Editing a nanobody against a DUF5640 domain protein

The binder covers a surface of β-strands and adjoining loops on the DUF5640 domain-containing protein of Neptunitalea chrysea, where tyrosines lie among acidic and aliphatic side chains. All structures and effects on binding described here are computed predictions, and none comes from a laboratory measurement.

Target sequence: MKKSIKYFCLIVMILIFRQGFSQQTTLQSFKAEIVGVWQSDEDAKYIIEFTDNGNRIDKYLGYSDTEYTYELTTGCDFEVVDGEDVKDIFLKTYENGSDSTCDIINNISTNNTLTTLSITGSNGKLYLFTKQ

Starting nanobody: QVQLQESGGGLVQAGGSLRLSCAASGSIFSFHANGWYRQAPGKQRELLASISRSGDTDYADSVKDRFTISRDNAKNTVYLQINSLKPEDTAVYYCNSLKFENRLAPEEYWGQGTQVTVSS

Structure prediction before any mutation:
Amino acid sequence: MKKSIKYFCLIVMILIFRQGFSQQTTLQSFKAEIVGVWQSDEDAKYIIEFTDNGNRIDKYLGYSDTEYTYELTTGCDFEVVDGEDVKDIFLKTYENGSDSTCDIINNISTNNTLTTLSITGSNGKLYLFTKQ
Amino acid sequence: QVQLQESGGGLVQAGGSLRLSCAASGSIFSFHANGWYRQAPGKQRELLASISRSGDTDYADSVKDRFTISRDNAKNTVYLQINSLKPEDTAVYYCNSLKFENRLAPEEYWGQGTQVTVSS
Repeated sequence: MKKSIKYFCLIVMILIFRQGFSQQTTLQSFKAEIVGVWQSDEDAKYIIEFTDNGNRIDKYLGYSDTEYTYELTTGCDFEVVDGEDVKDIFLKTYENGSDSTCDIINNISTNNTLTTLSITGSNGKLYLFTKQ
Repeated sequence: QVQLQESGGGLVQAGGSLRLSCAASGSIFSFHANGWYRQAPGKQRELLASISRSGDTDYADSVKDRFTISRDNAKNTVYLQINSLKPEDTAVYYCNSLKFENRLAPEEYWGQGTQVTVSS
């Protein structure tokens, strides 16, 4: 009985630690991978640049750039999909001080030389970008 | 549905000036950027000037010394002041507005255009 409780607590602590470590590893990986220039797969005139110092620059061919600040976080209070308390990673974008939006980063992945950013917007629509 | 309407075009002598207006039927504060384009017959539409929501401006090299874009938010209107006009400035001038749905998908709105004709 004492040994079983000890092993159960240890197993629970290991499982909690592994989950927290995996999410933080993914967050740190995405923070590094998102830095750069991304072209929208839906509209090639649309470019988003993320800088390593927290700036987001939206570019549309022929227009003045629009500048925001951004962070990657697990702390957006979005409505979660039913029954899922997933530890999502969000792109949080700030416009004019405290006004912000959060979008879900589904994945940032590289196949051979092609790196893709998949985002679910707050409207539930899927957006794909390719790193330039 | 947002609609844009240009005005202020017409016939002008070389060296003259015009002020073009672009009135929006919806709130212009909802746009991320506004721009002016022109198109001569048989040519590609070219961007001349743009202004961001924060008021930052950008100009094509061919016009940056002669053209000035501005915005009056109270009147929901964007302006293009076009000075020192040359016959090669003869074109239909269009205003447009750029709105980003969810900051992830751009949407363009266009006016019908106003004719500018510069006689030598």

Numbering runs sequentially along each chain rather than following an antibody scheme. Residues belong to the binder unless assigned to the target. Each variant is built on, and compared with, the best design so far, called the reference.

1. The edit is Leu104 to Arg in CDR3, where leucine packs against target Asp103, Ile119, Tyr127 and Phe129. Predicted affinity is lower, and the reference stands. The variant has no reliable pose, so its contacts are unknown, but a charged side chain probably suits this largely hydrophobic patch poorly.

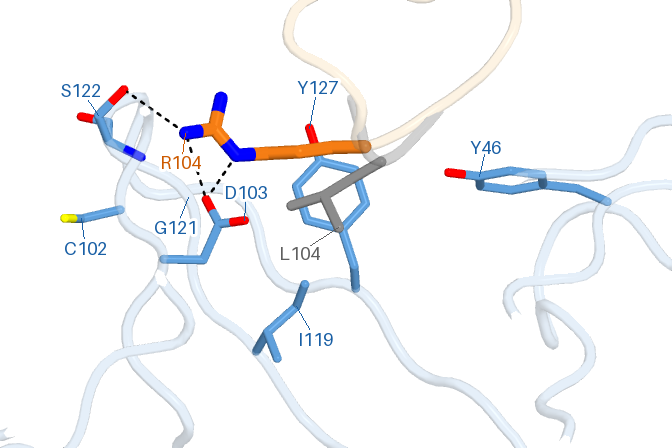
Leu104 to Arg, with the old side chain gray, the new one orange, and target residues, including Ile119 and Tyr127, blue. Each close-up shows one of several predicted models, with close polar atoms joined by dashes; some don't hold up in repeat predictions, and the text doesn't count them.

2. This variant combines Ile51 to Tyr, Asn96 to Ala and Leu98 to Gly. Ile51 has no lasting target contact, Asn96 hydrogen-bonds to target Tyr63, and Leu98 rests against target Tyr60 and Tyr63. The calculation disfavors the set, which is dropped. No dependable pose emerges. Stripping side chains from around Tyr63 is a plausible cause, although Tyr51 may also contribute.

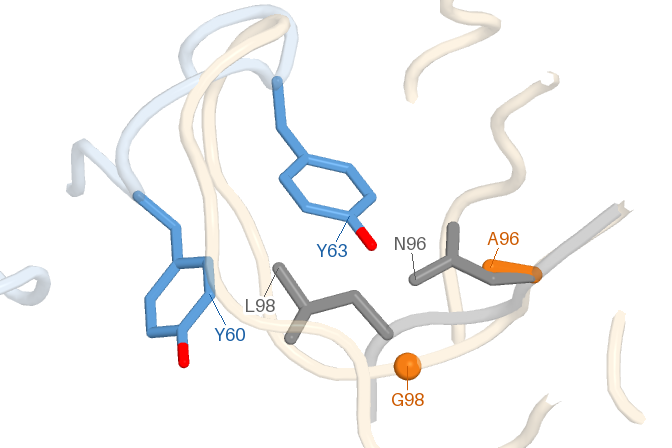
Leu98 to Gly and Asn96 to Ala, laid onto the reference pose near target Tyr60 and Tyr63.

3. Lys99, a CDR3 residue with no stable target contact, is changed to Val. The edit is predicted to be beneficial and enters the reference. Valine makes no stable contact either, while Arg103 replaces His32 as a hydrogen-bond partner of target Tyr68. The contacts do not explain the gain; β-branched valine may help shape the loop.

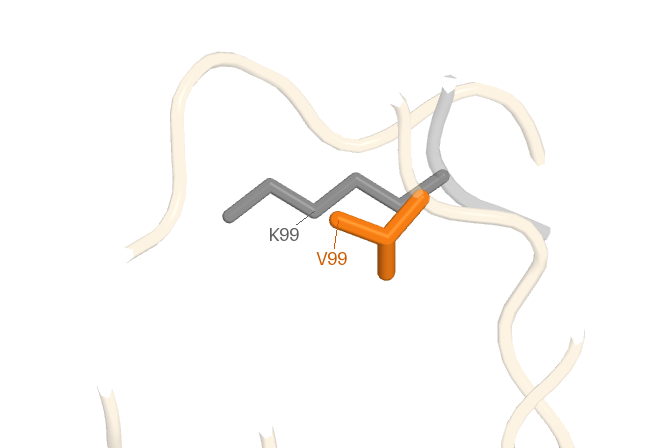
Lys99 to Val, with no target residue close enough to be drawn.

4. Three CDR3 edits come together: Asn96 to Phe, Ser97 to Ile and Leu104 to Arg. Asn96 hydrogen-bonds to target Tyr63, Ser97 grazes it, and Leu104 occupies the hydrophobic patch. Predicted affinity is much lower, and the variant is discarded. Its pose is uncertain. Arg104 was already unfavorable alone, and bulkier residues beside Tyr63 may compound the damage.

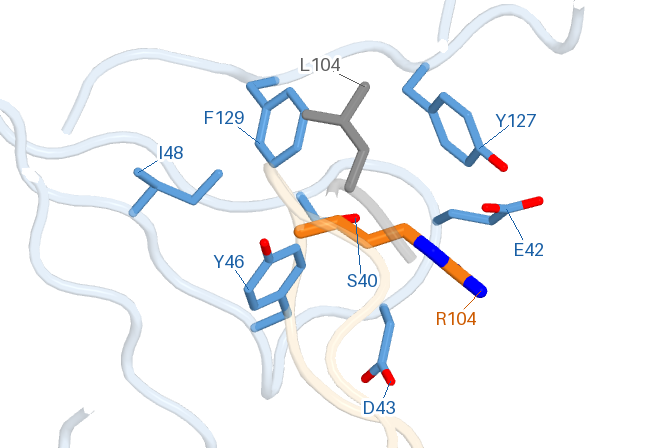
Leu104 to Arg, laid onto the reference pose near target Tyr46, Tyr127 and Phe129.

5. The edits are Phe29 to Tyr and Ala33 to Phe in CDR1, with Leu104 to Ile. Phe29 brushes target Thr101, Ala33 lies against target Tyr63, and Leu104 sits as before. The variant is inferior by the score and is not kept. Tyr29 makes no lasting contact, Phe33 extends to target Ser64 and Thr66, and Ile104 keeps the hydrophobic partners but leaves target Asp103. Hydrogen bonds from His32, Arg103 and Glu108 disappear, suggesting a disturbed fit that cannot be assigned to one edit.

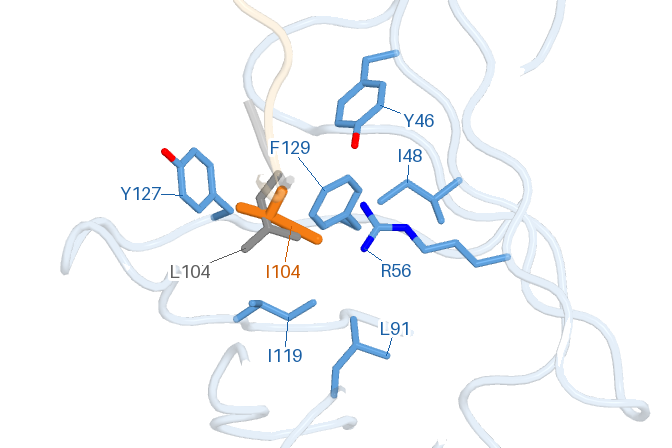
Leu104 to Ile, with target Ile119, Tyr127 and Phe129.

6. Asp58 to Asn in CDR2 accompanies Pro106 to Ala and Glu108 to Leu in CDR3. Asp58 has no regular partner, Pro106 packs against target Tyr46 and Tyr60, and Glu108 forms a salt bridge with target Lys45 and a hydrogen bond with target Tyr63. The predicted effect is positive, and all three edits are carried forward. Asn58 hydrogen-bonds to target Ser64, Ala106 retains proline's partners, and Leu108 lies against target Tyr60 and Tyr63. Framework Tyr37 also engages Tyr63. Added packing and less negative charge near an acidic target may both help, but the contributions are not separated.

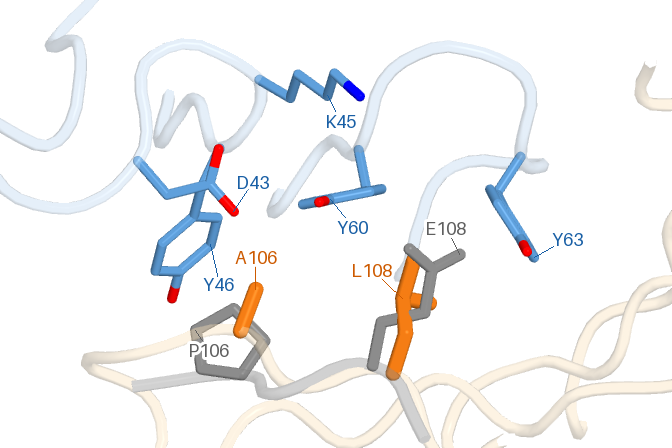
Pro106 to Ala and Glu108 to Leu, with target Lys45, Tyr46, Tyr60 and Tyr63.

7. Ala105, in glancing contact with target Glu42, Tyr46 and Tyr127, is changed to Leu. The edit is predicted to be neutral, so alanine stays. Leucine packs against Glu42, whose charged side chain probably offers little hydrophobic burial.

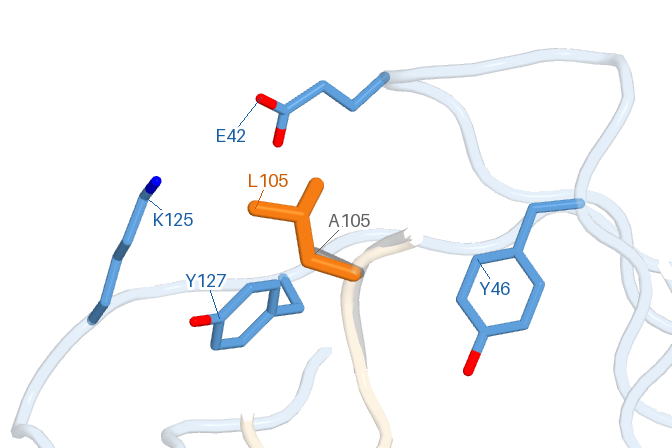
Ala105 to Leu, with target Glu42, Tyr46 and Tyr127.

8. The edit is Arg53 to Lys in CDR2, where arginine forms a salt bridge with target Glu95. Predicted affinity is higher, and the variant becomes the reference. Lysine keeps the positive charge but has no consistent partner here, and the bond from His32 to target Tyr68 is lost. The contacts leave this improvement unexplained.

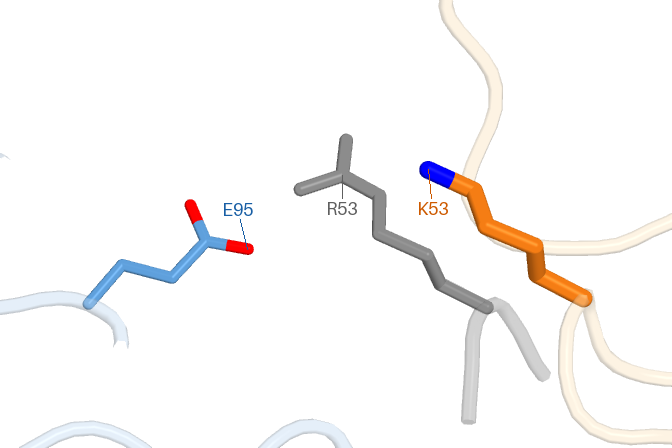
Arg53 to Lys, with target Glu95.

9. Asn102 in CDR3, which only skims target Asn123 and Tyr127, is changed to Arg. The predicted effect is negative, and the reference is unchanged. Arginine packs against Asn123, and nothing in the contacts accounts for the decline.

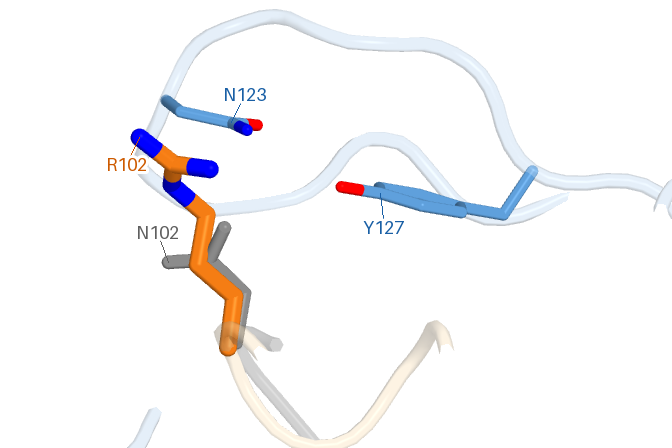
Asn102 to Arg, with target Asn123 and Tyr127.

10. Asn102 to Arg is now combined with His32 to Asn in CDR1 and Ser52 to Asn in CDR2. His32 packs against target Thr66, Ser52 grazes target Ser64, and Asn102 sits as before. The calculation favors the combination, which is adopted whole. Asn32 hydrogen-bonds to target Tyr68, Asn52 meets Ser64 and bonds to the backbone of target Asp65, and Arg102 bonds to target Ser122. Lys53 also forms a salt bridge with target Glu95. Since Arg102 was unfavorable alone, one or both new asparagines probably supply the gain.

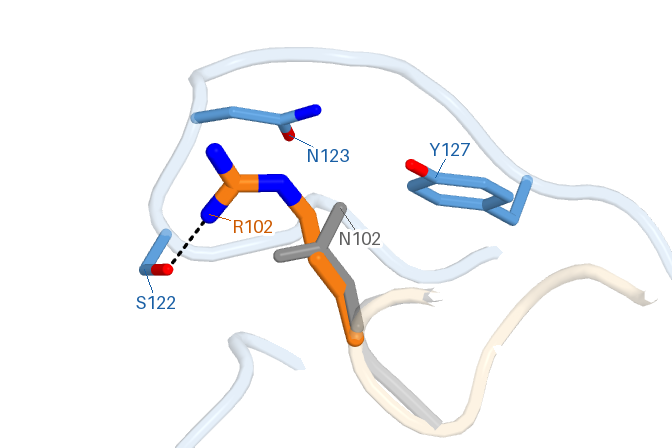
Asn102 to Arg, with target Ser122, Asn123 and Tyr127.

11. Gly35 in CDR1, just within reach of target Tyr63, is changed to Ala. This variant is superior by the score and replaces the reference. The added methyl group packs against the tyrosine, probably filling a small gap. Ser50 also gains a hydrogen bond to target Ser64.

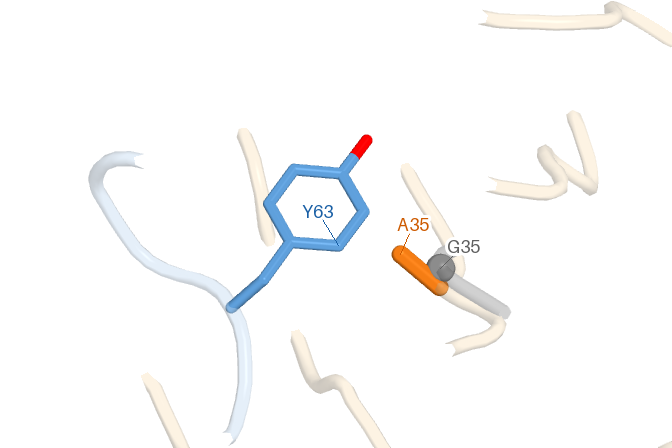
Gly35 to Ala, with target Tyr63.

12. The edits are Asn32 to Arg, Asp56 to Asn and Arg102 to Lys. Asn32 hydrogen-bonds to target Tyr68, the Asp56 backbone bonds to target Ser64, and Arg102 rests on target Asn123. The set is predicted to be strongly deleterious and is dropped. Arg32 keeps its bond and adds a salt bridge to target Glu95, Asn56 keeps the backbone bond, and Lys102 makes only marginal contact. Asn58 and Arg103 lose bonds to the target backbone. Arg32 may compete with Arg103 near Glu95, although no edit is tested alone.

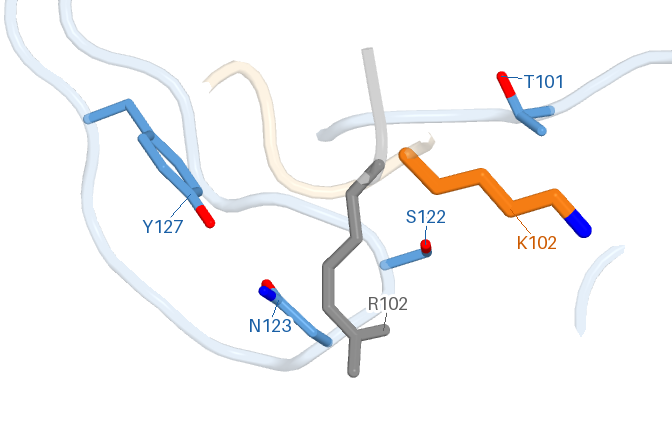
Arg102 to Lys, with target Ser122, Asn123 and Tyr127.

13. Thr57 in CDR2, at the fringe of target Ser64, is changed to Ser. Predicted affinity is essentially unchanged, and threonine is retained. Serine makes the same faint contact, so the missing methyl group appears to matter little.

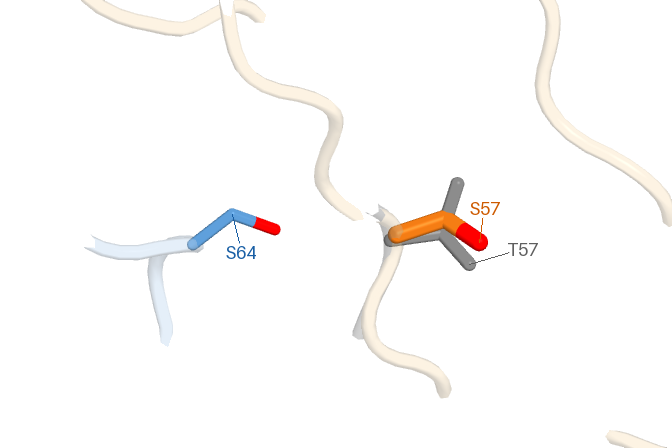
Thr57 to Ser, with target Ser64.

14. Ala35, packed against target Tyr63, is changed to Phe. The calculation strongly disfavors the edit, and alanine remains. Phenylalanine still meets Tyr63, but the binder shifts: Tyr37 loses that tyrosine, and Asn32 moves its bond from target Tyr68 to Thr66. The space apparently admits a methyl group but not a ring.

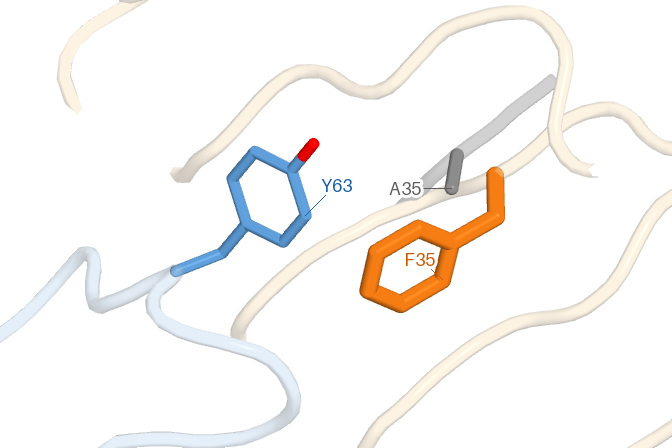
Ala35 to Phe, with target Tyr63.

15. The edit is Arg103 to Tyr. This CDR3 arginine forms salt bridges with target Glu95 and Asp99, hydrogen-bonds to target Thr101 and the backbones of Thr93 and Asp99, and packs against target Tyr68. Its own backbone bonds to target Tyr46 and Arg56. Predicted affinity is far lower, so arginine is kept. Tyrosine preserves the bonds to Tyr46 and Arg56, much of the packing and a hydrogen bond to Glu95. The loss therefore probably reflects the missing charge and guanidinium hydrogen bonds.

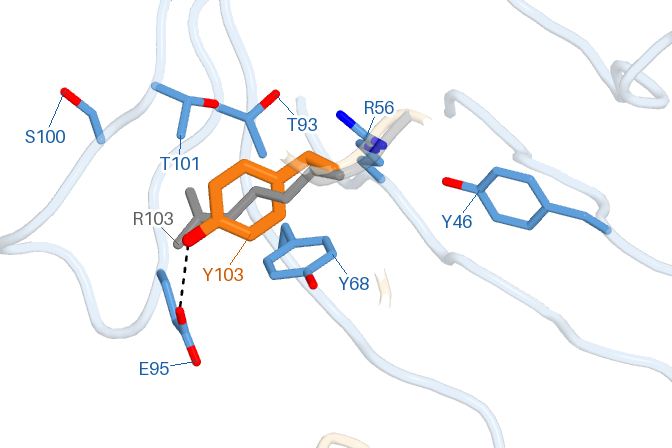
Arg103 to Tyr, with target Tyr46, Arg56, Tyr68, Glu95 and Thr101.

16. Leu108, which lies against target Tyr60, is changed to Phe. The score is about level, and leucine stays. The ring reaches target Tyr63 as well, but Ala106 loses contact with target Tyr46 and Phe100 with target Lys59, so gains and losses may cancel.

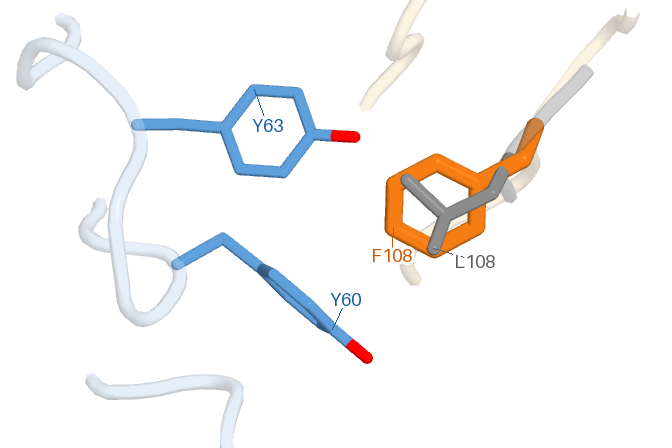
Leu108 to Phe, with target Tyr60 and Tyr63.

17. Arg102, resting on target Asn123, is changed back to Asn. The predicted effect is negligible, and the reference keeps arginine. Asparagine packs against the same residue, supporting the inference that variant 10 owes its gain to the edits at positions 32 and 52, singly or together.

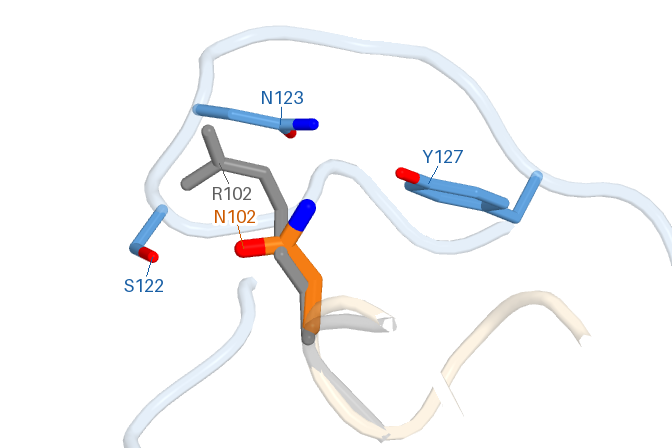
Arg102 to Asn, with target Ser122, Asn123 and Tyr127.

The best design is variant 11, which carries Asn32, Ala35, Asn52, Lys53, Asn58, Val99, Arg102, Ala106 and Leu108. It is far superior to the starting nanobody by the score, and its interface is modelled with confidence.

Final nanobody: QVQLQESGGGLVQAGGSLRLSCAASGSIFSFNANAWYRQAPGKQRELLASINKSGDTNYADSVKDRFTISRDNAKNTVYLQINSLKPEDTAVYYCNSLVFERRLAAELYWGQGTQVTVSS

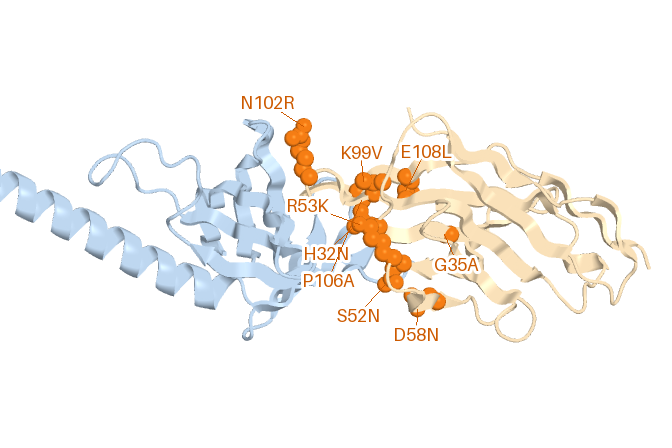
The final complex, with the target pale blue, the binder pale orange, and side chains that differ from the start as orange spheres.

The predictions favor two CDR3 anchors: arginine at 103, paired with target Glu95 and Asp99, and leucine at 104, against target Ile119, Tyr127 and Phe129. They also favor a close fit around target Tyr63, with small Ala35, hydrogen bonds from Tyr37 and Asn96, and packing from Leu47 and Leu98. Phe100, Ala106 and Leu108 supply nonpolar cover for target Tyr60.

Neutral polar residues appear to suit target Tyr68 and the loop around Ser64, although the asparagines at 32, 52 and 58 entered only in combinations. Val99 and Lys53 are favored for reasons the contacts do not reveal. Positions 57 and 105 tolerate the edits tried, and Arg102 offers no predicted advantage over asparagine.

The calculations argue against arginine at 104, tyrosine at 103 and a bulky ring at 35. Variants that alter Asn96 together with Ser97 or Leu98, or place arginine at 32, also fare poorly, though other edits may share the responsibility.